Mutating an antibody Fv against a bacterial BON domain-containing protein

Target sequence: MAVDDKLINVRVDQIFVRRGVDTTKLNYSTAKGSVTITGFLKGRSKTAEPKSNTDMKQIDYMIRKIPNVKGVVWNLQNWRKDGATWKKIMSAKEQFGEGG

Starting Fv: VH: QVQLQQSDAELVKPGASVKISCKASGYNVTKQPIHWVKQKPEQGLEWIGYIKISTGKTKYNEKFKGKATLTADKSSSTAYMQLNSLTSEDSAVYFCKMSFTPYWGQGTTLTVSS VL: DIVMTQSQKFMSTSLGNRVSVTCKASQNVKLWLAWFQQKPGQSPKTLIYSGSSRYSGVPDRFTGSGSGTDFTLTINNVQSEDLAEYFCQQSYSAPPTFGGGTKLEIK

The site covered the target's Asn9 to Asp13 helix, the stretch from Thr23 to Ala31, Thr38 to Phe40, Val73 to Arg80, and the tail from Ile89 onward. Initially, VH mainly met the earlier segments, VL met the region around Gln77, and both reached the tail. Numbering is sequential along each chain, without an antibody numbering scheme.

All structures and binding outcomes here were computed, and none was measured. Each design was made from, and compared with, the template: the best design so far.

Design 1. VH F100L with VL S50N scored far below the template. In CDR-H3, VH Phe100 had lain against target Lys25, Gly39, Phe40, Gln77 and Glu98, while VL Ser50 in CDR-L2 had hydrogen-bonded with Gln77 and Arg80. The variant could not be placed reliably, so either the lost ring or the larger amide may have been responsible.

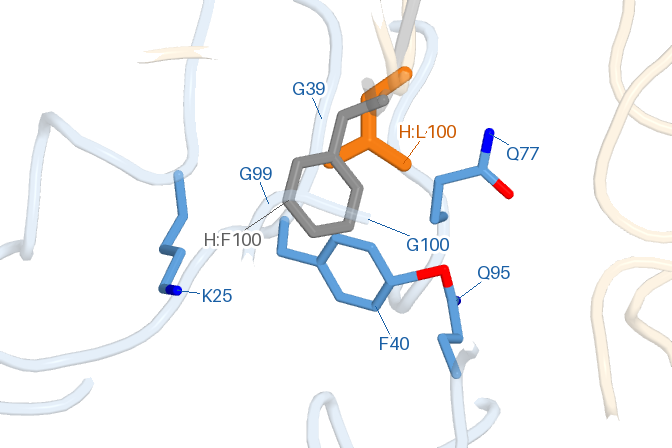
VH F100L near target Lys25, Phe40 and Gln77, with the old side chain gray, the new one orange and target residues blue. Throughout, dashed lines are the polar contacts of just the one model drawn; the text counts only contacts that most of the models share.

Design 2. VL Y49K, a framework mutation, was predicted to be very harmful. VL Tyr49 had rested on target Asn75, Leu76 and Gln77 and hydrogen-bonded to the Leu76 backbone. No dependable complex emerged with lysine, whose charge may be a poor match for this uncharged stretch.

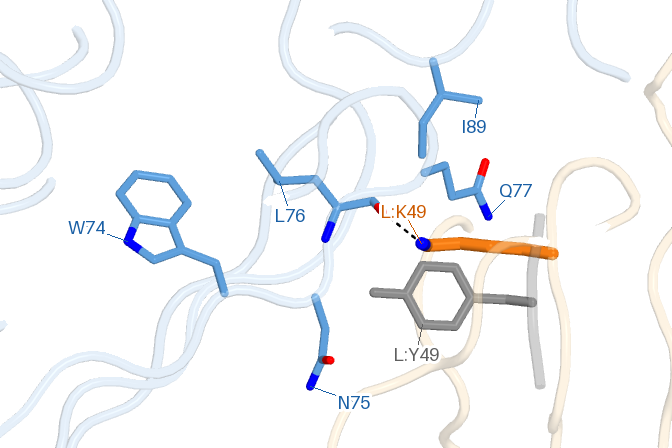
VL Y49K beside target Asn75, Leu76 and Gln77.

Design 3. VH P102H with VL Y49Q scored level with the template, which was kept. VL Gln49 hydrogen-bonded to the backbone of target Asn75 and still met Gln77. In CDR-H3, VH His102 grazed Gln77, where proline had made no lasting contact. Unless histidine compensated, a neutral hydrogen-bonding side chain could apparently stand in for the tyrosine.

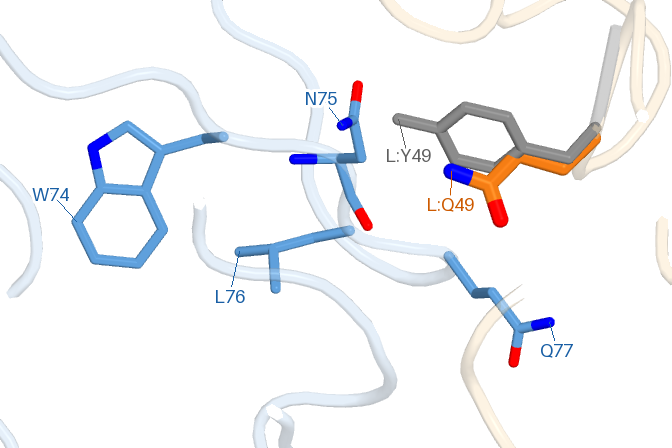
VL Y49Q with target Asn75, Leu76 and Gln77.

Design 4. VL W32F with VL A94V was expected to hurt greatly. VL Trp32 in CDR-L1 had covered target Phe40, Met90 and Gln95, and VL Ala94 in CDR-L3 had touched Phe96. The variant's position was uncertain. A smaller ring might leave hydrophobic surface uncovered, or valine might crowd Phe96.

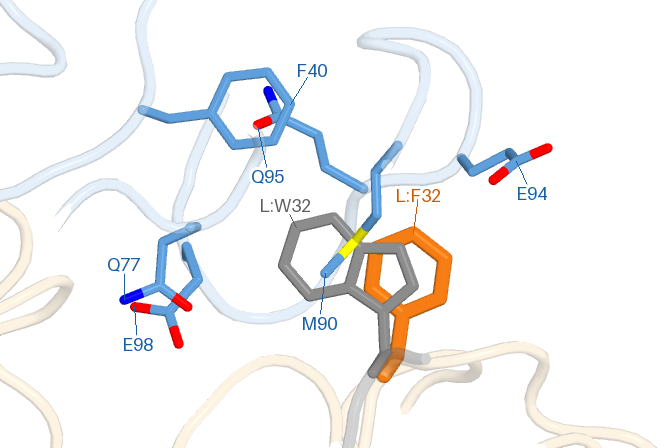
VL W32F, overlaid on the template's pose, near target Phe40, Met90 and Gln95.

Design 5. VL S50I scored below the template. Isoleucine leaned on target Gln77 and Ile89, but the serine's hydrogen bond to the Gln77 backbone and its own backbone bond to Arg80 both vanished. VL Ser56 also lost its side-chain bond to Asn75. Nonpolar contact seemed a poor exchange for a small residue that fitted this polar network.

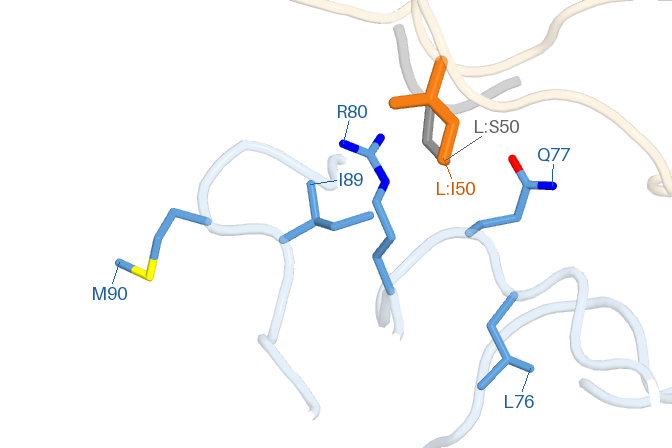
VL S50I among target Gln77, Arg80 and Ile89.

Design 6. VH Q32L, in CDR-H1, scored far above the template and replaced it. Glutamine had hydrogen-bonded to the backbone of target Leu26, whereas leucine lay against Lys25. Lysine's long hydrocarbon stem can partner a nonpolar side chain, and leucine costs less than an amide to strip of water, which may explain the gain. It came despite VH His35 losing target Gly97 and VH Phe100 losing its backbone bond to Glu98.

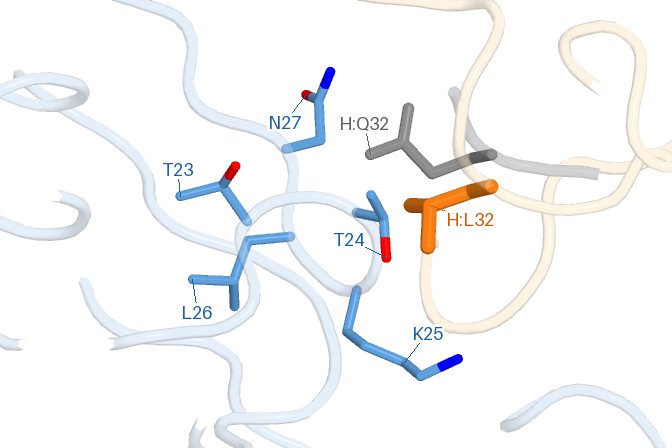
VH Q32L next to target Lys25, Leu26 and Asn27.

Design 7. VH T101F, in CDR-H3, was predicted to be harmless but no help, and was not kept. Threonine had touched target Thr38, and phenylalanine reached Asn27 as well. Meanwhile, VL Tyr55 lost its hydrogen bond to Gln77. There was seemingly room for a ring, but little reward from these polar neighbours.

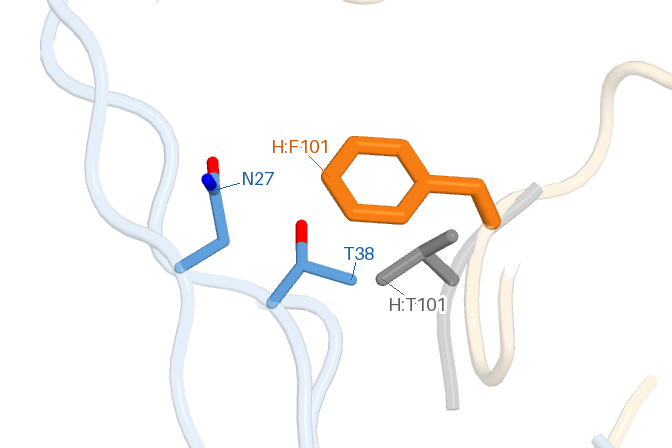
VH T101F with target Asn27 and Thr38.

Design 8. VH H35W with VH S99Y left the predicted outcome about the same, so the template stood. VH Trp35 in CDR-H1 met target Phe96, as histidine had. VH Tyr99 in CDR-H3 joined it, where serine had only brushed Gly100. Surrounding Phe96 with more aromatic surface brought no evident benefit.

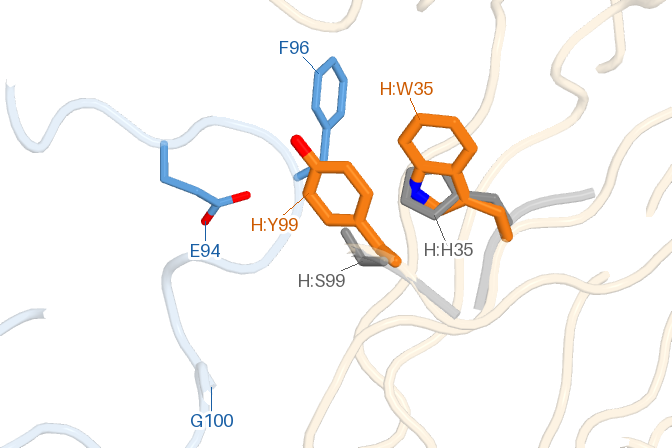
VH H35W and VH S99Y near target Glu94, Phe96 and Gly100.

Design 9. VL P96Y, in CDR-L3, scored on a par with the template and was set aside. Proline had sat against target Phe96, whereas tyrosine only skimmed Gly97 and Glu98. VL Ala94 lost Phe96 too, suggesting that these particular contacts with the tail were dispensable.

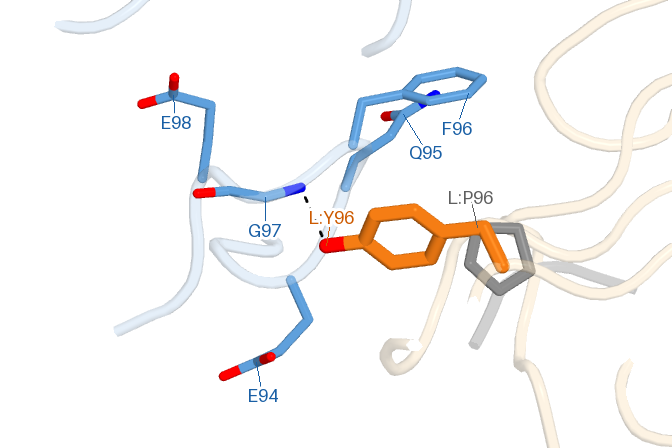
VL P96Y alongside target Phe96, Gly97 and Glu98.

Design 10. VH P102N with VL S91T was predicted to be helpful and became the template. VH residue 102 had no stable target contact before or after, and VL residue 91 in CDR-L3 remained at the fringe of target Phe96. Elsewhere, VH Gln1 gained Ala31 and VH Leu32 gained Asn27, while VL Tyr55 lost its bond to Gln77. The mutated residues' contacts did not explain the gain. An effect on loop shape was possible, but neither mutation could be credited alone.

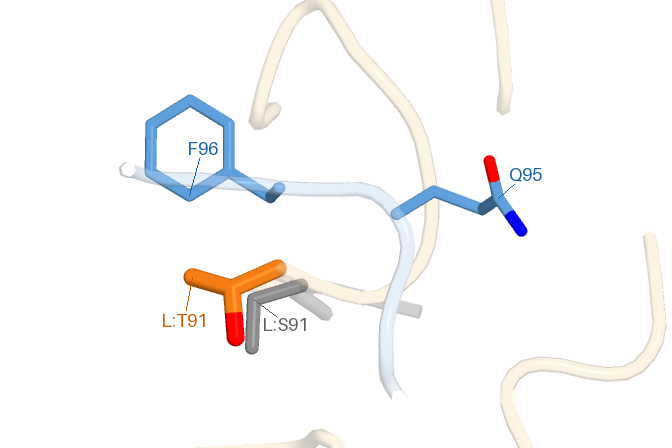
VL S91T near target Gln95 and Phe96.

Design 11. VH Y27F with VL L31F scored below the new template. In CDR-H1, VH Phe27 kept the tyrosine's contacts with target Asn9, Val10 and Tyr28. In CDR-L1, VL Phe31 settled against Met90, which leucine had scarcely reached. VL Ser50, however, lost its backbone bond to Arg80. The larger VL residue may have disturbed that bond, though the missing VH hydroxyl could also have mattered.

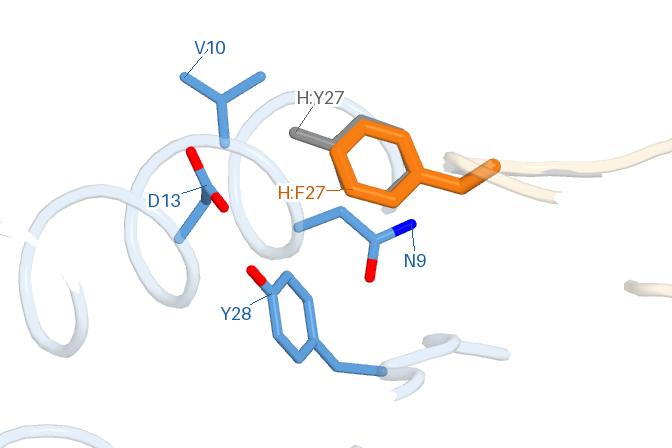
VH Y27F with target Asn9, Val10, Asp13 and Tyr28.

Design 12. VH N28Y with VL Y49K was expected to hurt badly. VH Asn28 in CDR-H1 had made only faint contact with target Asp13, Asn27 and Tyr28, while VL Tyr49 had still lain along Asn75 to Gln77. No trustworthy arrangement was found. Lysine alone had done similar damage in design 2, so little could be learned about the new tyrosine.

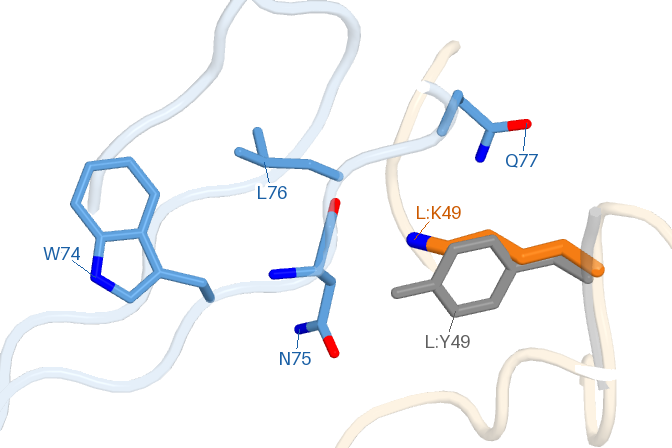
VL Y49K, superimposed on the template's pose, beside target Asn75, Leu76 and Gln77.

Design 13. VH L32F scored far below the template. Phenylalanine retained leucine's contacts with target Lys25, Leu26 and Asn27 and extended to Thr38 and Gly39. Its neighbours shifted, though: VH Tyr27 left Val10 for Met1 and Ser29, VH Lys31 switched to the Thr23 backbone, and VH Gln1 lost Ala31. The ring was probably too bulky, displacing CDR-H1 even as it touched more of the target.

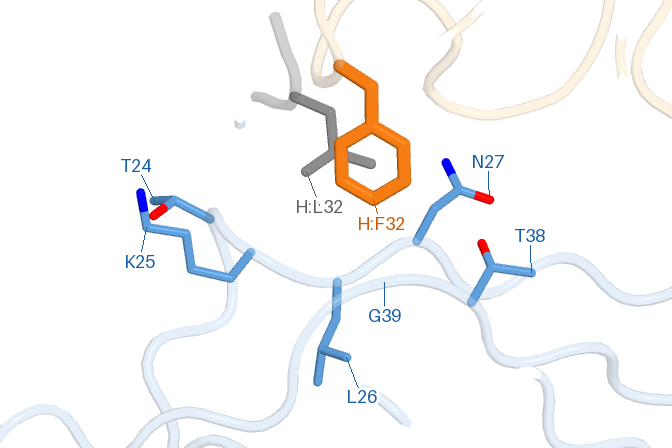
VH L32F among target Lys25, Leu26, Asn27, Thr38 and Gly39.

Design 14. VL S50H with VL S52D, both in CDR-L2, was predicted to be strongly harmful. VL His50 kept the hydrogen bond to the target Gln77 backbone and reached Ile89, but lost the bond to Arg80. VL Asp52 turned serine's hydrogen bond with Arg80 into a salt bridge. Nearby, VL Trp32 lost Met90 and VL Tyr49 lost its packing against Leu76. Crowding at position 50 would fit design 5, although the aspartate's share was unknown.

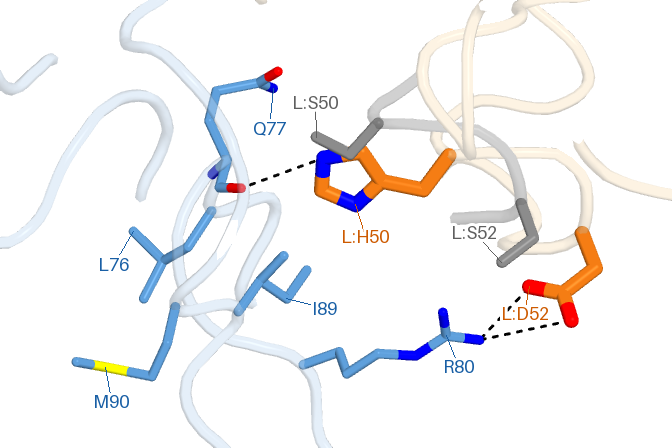
VL S50H and VL S52D with target Gln77, Arg80 and Ile89.

Design 15. VH Y50R with VL W32D scored far below the template. VH Tyr50 in CDR-H2 had been marginal to target Phe96 and Glu98, whereas VL Trp32 had spanned Phe40, Gln77, Met90 and Glu94. The variant had no reliable placement. Putting a small acid beside hydrophobic residues and a glutamate was a plausible cause, but arginine may have contributed.

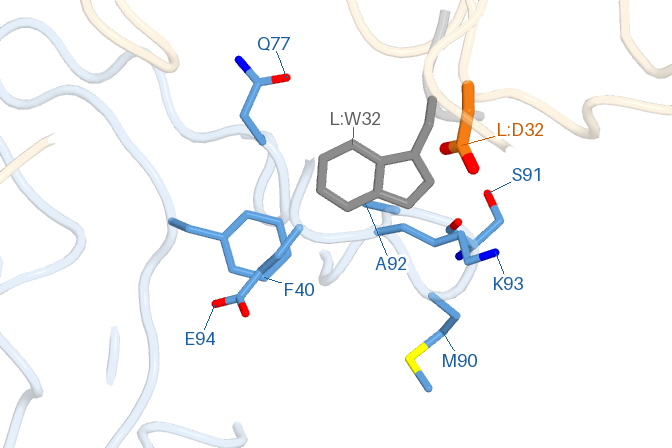
VL W32D near target Phe40, Gln77, Met90 and Glu94.

The best overall was design 10, carrying VH Q32L, VH P102N and VL S91T. It scored far above the starting Fv, with a confidently modelled interface.

Final Fv: VH: QVQLQQSDAELVKPGASVKISCKASGYNVTKLPIHWVKQKPEQGLEWIGYIKISTGKTKYNEKFKGKATLTADKSSSTAYMQLNSLTSEDSAVYFCKMSFTNYWGQGTTLTVSS VL: DIVMTQSQKFMSTSLGNRVSVTCKASQNVKLWLAWFQQKPGQSPKTLIYSGSSRYSGVPDRFTGSGSGTDFTLTINNVQSEDLAEYFCQQTYSAPPTFGGGTKLEIK

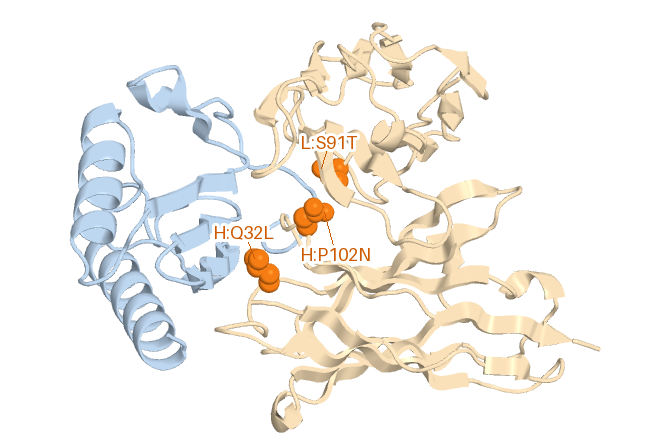
The final complex, with the target pale blue, the Fv pale orange and side chains differing from the start as orange spheres.

For this target, the predictions favored a medium-sized aliphatic residue at VH 32 against target Lys25 to Asn27, with leucine preferred to glutamine or phenylalanine. At VL 49 they favored a neutral hydrogen-bonding residue along target Asn75 to Gln77, and at VL 50 a small polar one beside Gln77 and Arg80. VH Phe100 and VL Trp32 provided aromatic cover for target Phe40, and VH Tyr27 for Val10 and Tyr28. These seemed worth keeping, although each was changed only alongside another mutation. VH Asn102 and VL Thr91 were favored as a pair.

The predictions argued against lysine at VL 49 and extra bulk at VH 32 or VL 50, and offered no reward for additional rings around target Phe96 or Thr38.